Scientist: The starting design is an 83-residue minibinder against a bacterial acylphosphatase.

The target sequence is: MARARFVVQGRVQGVGFRWFVLREARRLGLVGVARNLADGTVEVLAEGRDEAVAELARALSRGPSMAQVERVDKSDLPREVNLPNSFETD

The binder sequence is: PPSFEEVLAAIRRLYKKFKKFEEFLISLENDPAFIAFFGGDEELAEEFLGQFVDAAEGLTPEKKLEKLIEMLKTRRRIREAAQ

Structure prediction before any mutation:
């Protein structure tokens, strides 16, 4: 099981990114949340099988068709962060 | 092609069915009347919902529903004007 935080940089807000992430995460059986940050990035918090989190990372690097993903930063999700029991947008 | 009223009926039915708004949207994206509103183009339906989620950020569920219907009305008008 893996817990990860991703920060996606580029032209990633206003292009349907959070809906794209929600659909991918639910297909992969992940729980967590996607949200827009004030600095123009998209934050993705995800938990699930190691392979599913790795596949989500690859999907984030592609993004939806209207997005231009320039960078995906991955970090560990602190253990005190509680995630919902489904995947949500914020 | 399904009428706009058929899409509205699907929205009302699905919105009542689900407690979480995200579950409603997922079910709507897969609804035959909704997909048919986009000419059967599933990718276009997905893109529309992506635009909706972005536009509806921070709204209450009731305001999100109103926004969804308004965006569908706008798309209908644009399609009709292009014919």

How does it sit?

Colleague: Its second and fourth helices face a target helix carrying Arg18, Trp19, Arg23 and Arg26. Binder Leu25, Ile26, Leu49 and Val53 surround Trp19, acidic side chains meet the arginines, and binder Asp54 reaches the target loop from Gly14 to Gly16. All structures and binding outcomes here are computational estimates, not measurements.

Scientist: Is predicted binding lower or higher after Ile11 to Val and Glu57 to Asp?

Colleague: Higher, so this becomes the reference, the design later steps build on. Position 11 has no steady target contact. The shorter Asp57 keeps the salt bridge to target Arg18, but gives up packing there and a hydrogen bond to target Asn36. These contacts don't explain the gain.

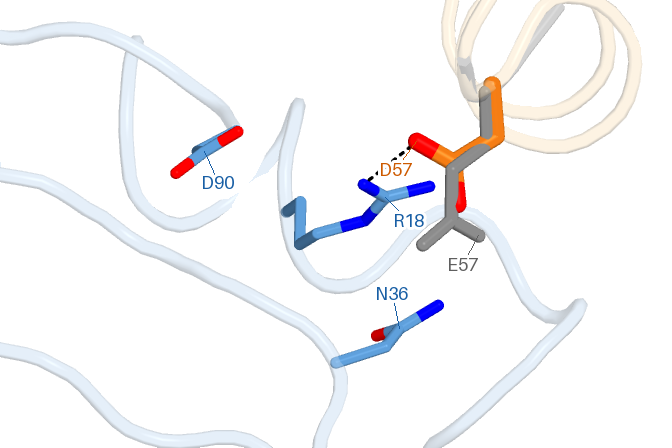
Glu57 to Asp near target Arg18 and Asn36, with the old side chain gray, the new one orange and target residues blue. Only one of the repeated predictions is pictured each time, with dashes for its possible hydrogen bonds; the text goes by what most predictions agree on, which may be fewer bonds.

Scientist: What's Gly50 to Leu likely to do to binding?

Colleague: Likely diminish it sharply, with no reliable pose emerging. Gly50, in the fourth helix, grazes target Gly16 and Trp19, so there is probably no room for leucine.

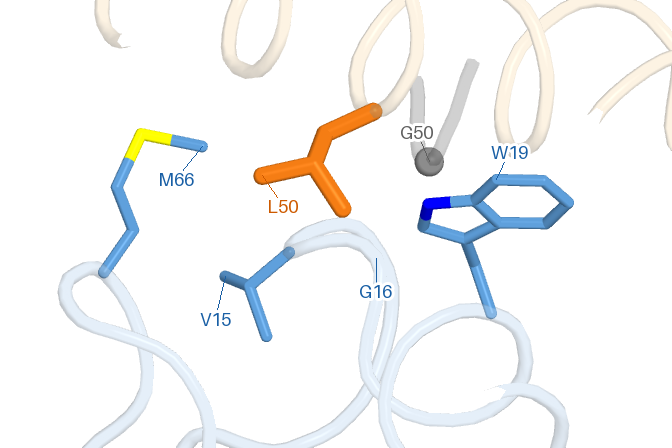
Gly50 to Leu beside target Gly16 and Trp19.

Scientist: What is the expected effect of Leu25 to Lys with Glu46 to Asp?

Colleague: Much weaker predicted binding. Lys25 still lies against target Trp19 and hydrogen-bonds to target Thr89, while Asp46 keeps the salt bridge to target Arg23 and adds a hydrogen bond to Trp19. But binder Glu29 loses its own bond to Trp19. Putting a charge in the ring's hydrophobic surroundings may be costly.

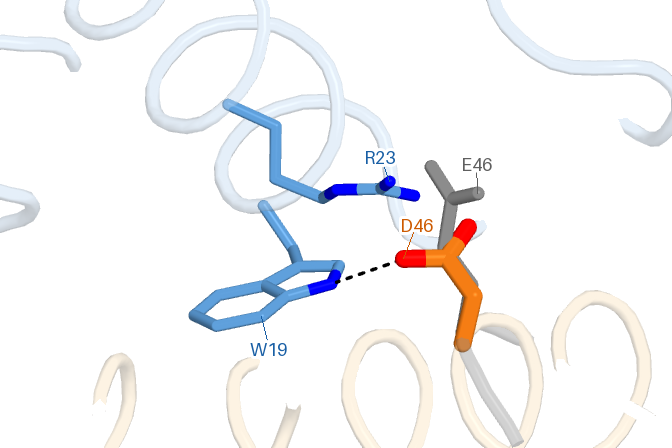
Glu46 to Asp beside target Trp19 and Arg23.

Scientist: Is binding lower or higher after Glu29 to Arg, Gly50 to Pro, Asp54 to Asn and Asp57 to Glu?

Colleague: Far lower in the prediction, and the pose is uncertain. The acids at 29 and 54 that pair with target Arg23 and Arg18 are gone, and proline may distort the fourth helix.

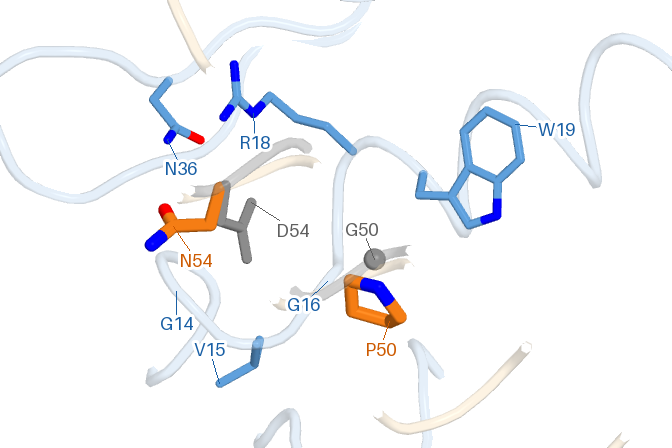
Asp54 to Asn and Gly50 to Pro, laid onto the reference pose near target Gly16, Arg18 and Trp19.

Scientist: What are Glu22 to Asn, Gly50 to Ser, Asp54 to Arg and Asp57 to Glu likely to do?

Colleague: Likely weaken binding greatly; no dependable placement is found. Arg54 would bring positive charge to target Arg18, and even serine may crowd position 50.

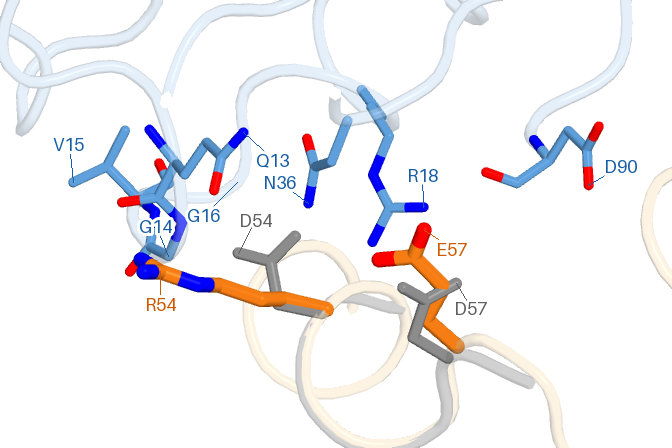
Asp54 to Arg and Asp57 to Glu, laid onto the reference pose near target Gly14 and Arg18.

Scientist: What should I expect from Glu47 to Gln, Leu49 to Tyr, Asp54 to Phe and Asp57 to Ala?

Colleague: A large predicted loss, without a trustworthy pose. Both acids facing target Arg18 disappear, and phenylalanine cannot accept the hydrogen bonds that the target backbone offers Asp54.

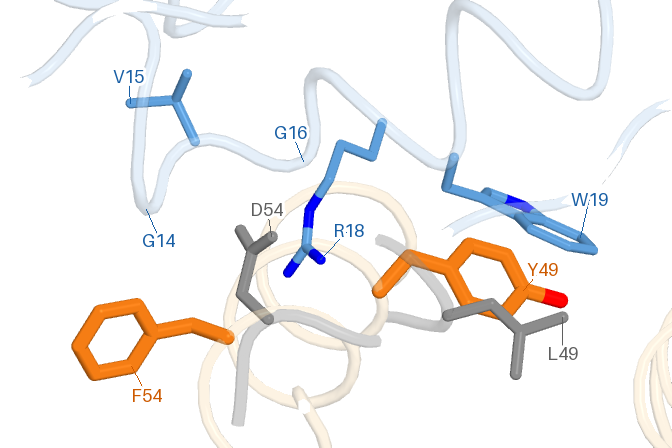
Asp54 to Phe and Leu49 to Tyr, laid onto the reference pose near target Arg18 and Trp19.

Scientist: Is predicted binding lower or higher after Ile26 to Asp and Leu49 to Tyr?

Colleague: Much lower, with no convincing pose. Ile26 rests on target Leu22 and Arg26, and Leu49 on target Trp19. Aspartate removes nonpolar surface and tyrosine may be too bulky; either could be responsible.

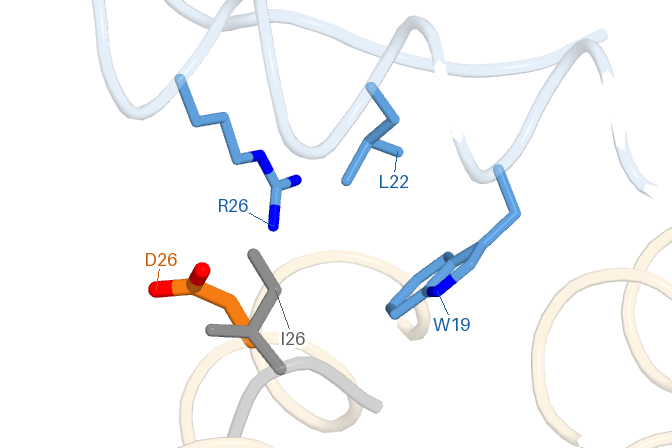
Ile26 to Asp near target Trp19, Leu22 and Arg26.

Scientist: What's Leu28 to Val likely to do?

Colleague: Likely enhance binding, and it becomes the reference. Neither side chain at this second-helix position steadily touches the target, so any benefit is presumably indirect.

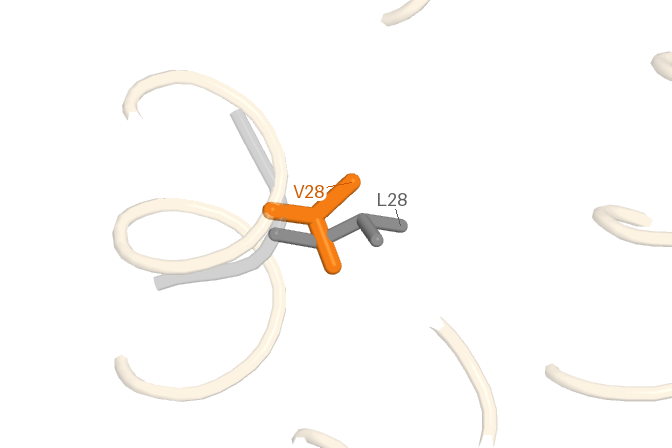
Leu28 to Val, with no target residue close enough to draw.

Scientist: What is the expected effect of Glu22 to Asp, Glu29 to Ser, Glu46 to Ser and Leu49 to Lys?

Colleague: Binding is expected to fall steeply. Asp22 trades packing on target Leu22 and Glu88 for hydrogen bonds to target Thr89. Both serines only brush target Trp19, and position 29 loses its hydrogen bond there and its salt bridge to target Arg23. Lys49 sits near that arginine, probably repelling it.

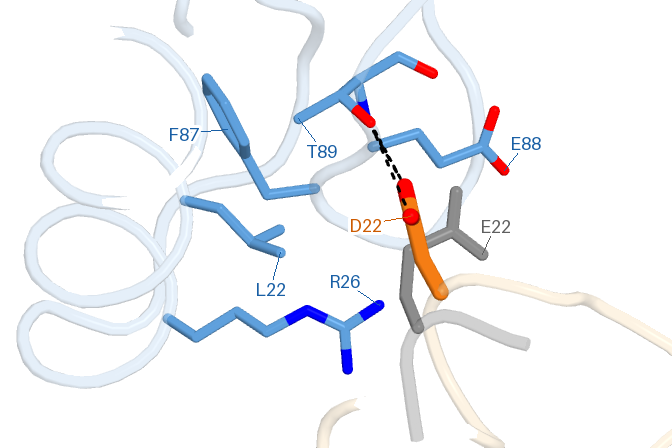
Glu22 to Asp near target Leu22, Glu88 and Thr89.

Scientist: Is binding lower or higher after Leu49 to Ile and Val53 to His?

Colleague: Higher, as modelled, and both carry forward. Ile49 stays against target Trp19. Where valine meets only Trp19, His53 also packs against target Arg18 and Thr89 and hydrogen-bonds to the threonine. Binder Glu22 now reaches Trp19 and Thr89 too. A ring with polar nitrogens plausibly suits this mixed surface, though histidine isn't tested alone.

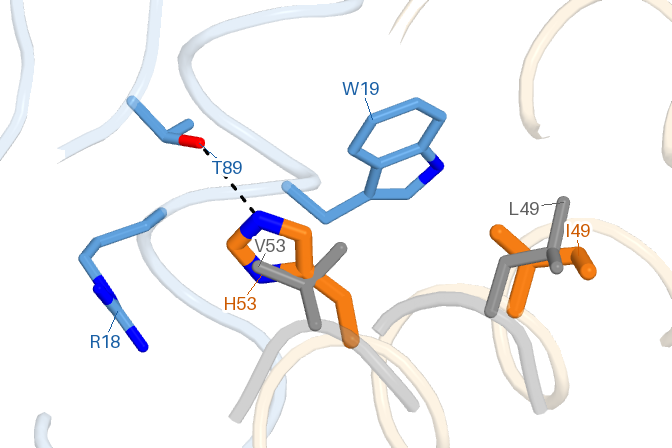
Val53 to His and Leu49 to Ile beside target Arg18, Trp19 and Thr89.

Scientist: What are Asn30 to Ile, Glu47 to Leu, His53 to Tyr and Asp54 to Gln likely to do?

Colleague: Likely diminish binding severely, leaving the pose unresolved. Glutamine lacks the charge that pairs with target Arg18, and tyrosine may overfill the histidine's site.

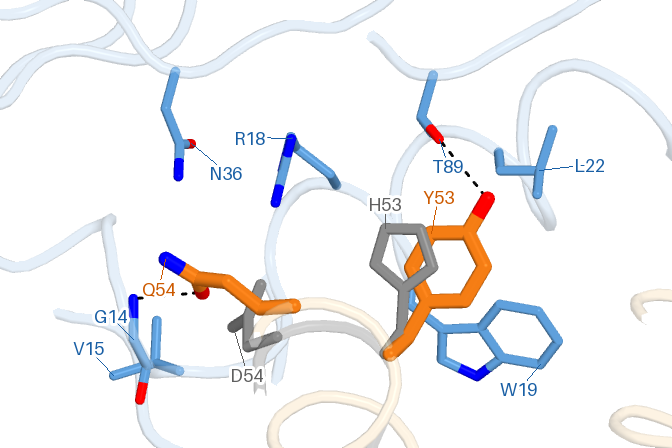
Asp54 to Gln and His53 to Tyr near target Arg18, Trp19 and Thr89.

Scientist: What is the expected effect of Glu22 to Asp, Glu46 to Asp, Ile49 to Thr and Asp57 to Ala?

Colleague: A large drop in predicted binding. Asp46 gains a salt bridge to target Arg23, but Ala57 loses the one to target Arg18, and Asp22 lets go of target Leu22 and Thr89. Thr49 offers target Trp19 a more polar neighbour, which may also hurt.

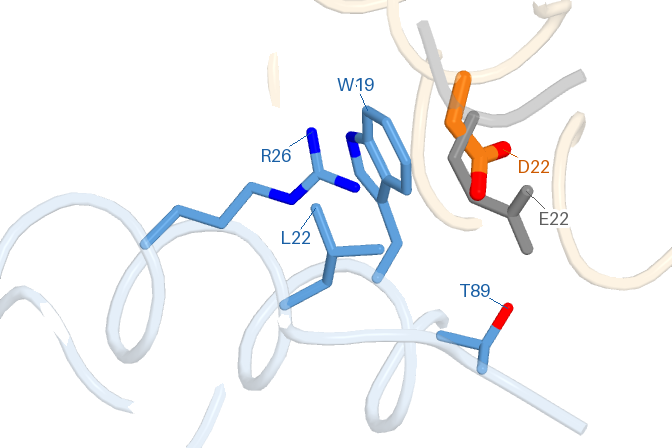
Glu22 to Asp near target Trp19, Leu22 and Thr89.

Scientist: Is predicted binding lower or higher after Phe4 to Leu, Glu22 to Thr, Asn30 to Glu and Gln51 to Leu?

Colleague: Higher, making this the reference. Glu30 forms a salt bridge with target Arg23, which asparagine only skims, and Leu51 adds nonpolar contact with target Val15. Thr22 keeps only the packing on target Trp19, and position 4 stays off the interface. The new contacts may explain the gain, but no change is isolated.

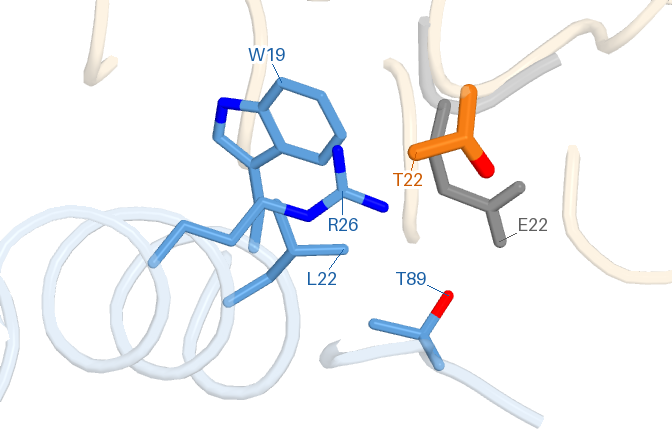
Glu22 to Thr near target Trp19, Leu22 and Thr89.

Scientist: What are Glu47 to Tyr and Leu51 to Asp likely to do?

Colleague: Likely diminish binding. Tyr47 loses the hydrogen bond to target Ser65. Asp51 leaves target Val15, plausibly because a charge suits that hydrophobic side chain poorly.

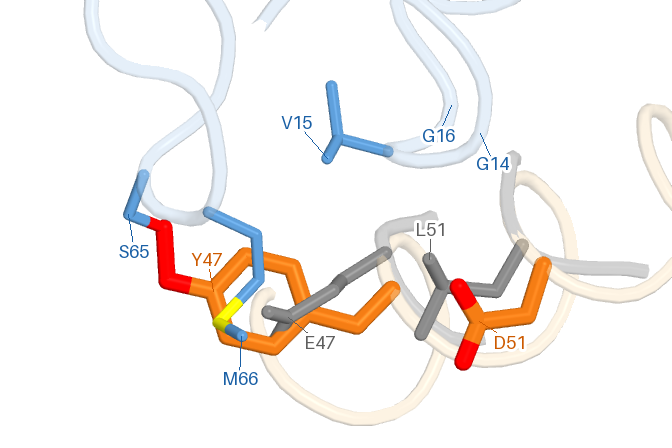
Glu47 to Tyr and Leu51 to Asp near target Gly14, Val15 and Ser65.

Scientist: What do you expect from Thr22 to Ser with Asp54 to Val?

Colleague: Far weaker predicted binding. Ser22 swaps packing on target Trp19 for a hydrogen bond to target Arg26. Val54 still touches target Gly14, but loses the backbone hydrogen bonds along that loop and the salt bridge to target Arg18. Every replacement of Asp54 so far accompanies a large loss, suggesting an anchor, though other changes always come with it.

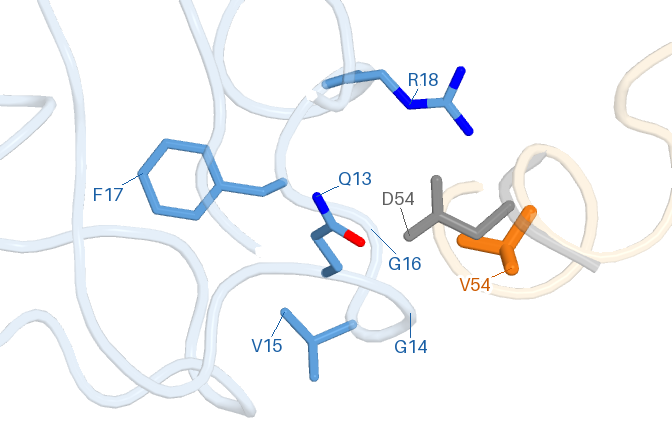
Asp54 to Val against the target stretch from Gln13 to Arg18.

Scientist: Is binding lower or higher after Leu25 to Trp and Glu46 to His?

Colleague: Much lower, by prediction. Trp25 still meets target Trp19, and His46 target Arg23, but binder Ile26 and Glu30 lose their hold on that arginine. The bulkier rings may shift the fit.

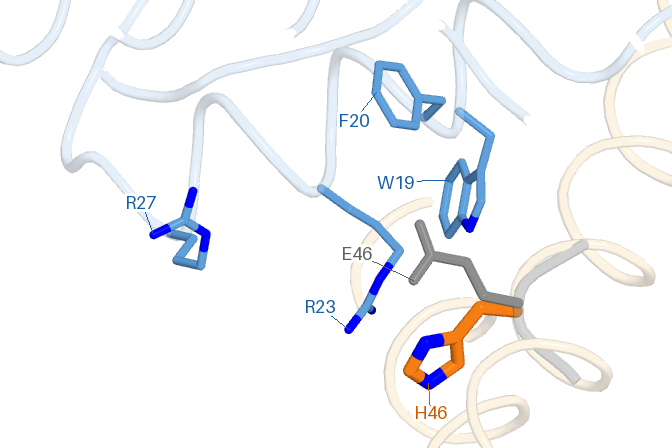
Glu46 to His near target Trp19, Phe20 and Arg23.

Scientist: What's Glu47 to Leu alone likely to do?

Colleague: Likely next to nothing, so the reference stays. The hydrogen bond to target Ser65 goes, while Leu47 and binder Leu51 settle against target Met66, apparently an even trade.

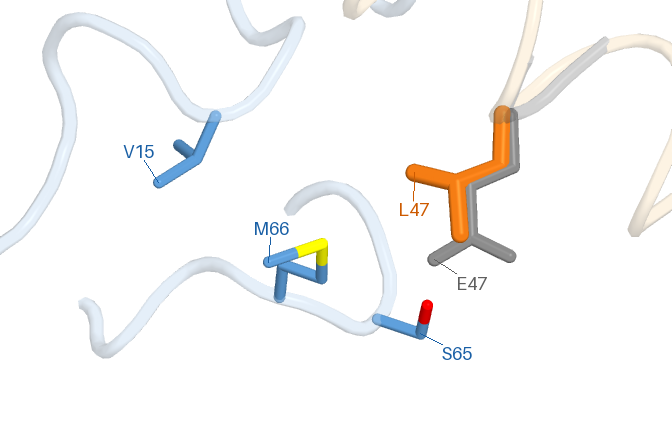
Glu47 to Leu near target Ser65 and Met66.

Scientist: What is the expected effect of Ile26 to Leu, Glu46 to Ile, Glu47 to Asp and Asp57 to Gly?

Colleague: It is expected to diminish binding. Ile46 and Asp47 preserve the old contacts, but Leu26 moves from target Arg23 and Arg26 toward target Leu22. The salt bridges from position 57 to target Arg18 and from Glu30 to Arg23 vanish, a plausible cause.

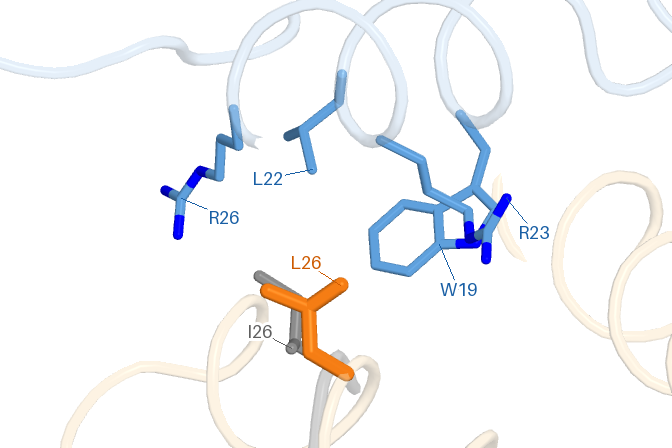
Ile26 to Leu among target Trp19, Leu22, Arg23 and Arg26.

Scientist: Which design comes out best overall?

Colleague: The one carrying Leu4, Val11, Thr22, Val28, Glu30, Ile49, Leu51, His53 and Asp57. It is predicted to bind far better than the start, with a confidently modelled interface.

Its sequence is: PPSLEEVLAAVRRLYKKFKKFTEFLISVEEDPAFIAFFGGDEELAEEFIGLFHDAADGLTPEKKLEKLIEMLKTRRRIREAAQ

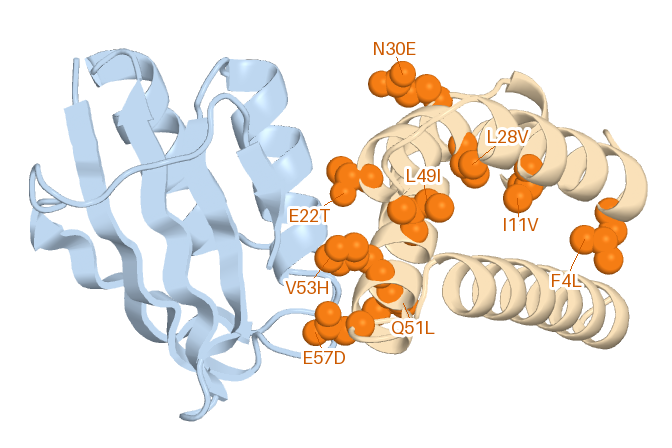
The final complex, with the target pale blue, the binder pale orange and side chains that differ from the start as orange spheres.

Scientist: So what does this target want from a binder?

Colleague: The predictions favor medium-sized hydrophobic side chains at binder positions 25, 26 and 49 around target Trp19, with His53 spanning that ring and target Arg18 and Thr89. They favor acids facing the target's arginines: Asp54 and Asp57 at Arg18, Glu29 and Glu30 at Arg23, and Glu23 at Arg26. Asp54 also holds the target loop's backbone, and Leu51 covers target Val15. Position 47 accepts glutamate or leucine. The predictions argue against enlarging Gly50, replacing Asp54, putting charges or bulky rings at 25 or 49, and bringing positive charge near the arginines, though only the Gly50 warning rests on an isolated change.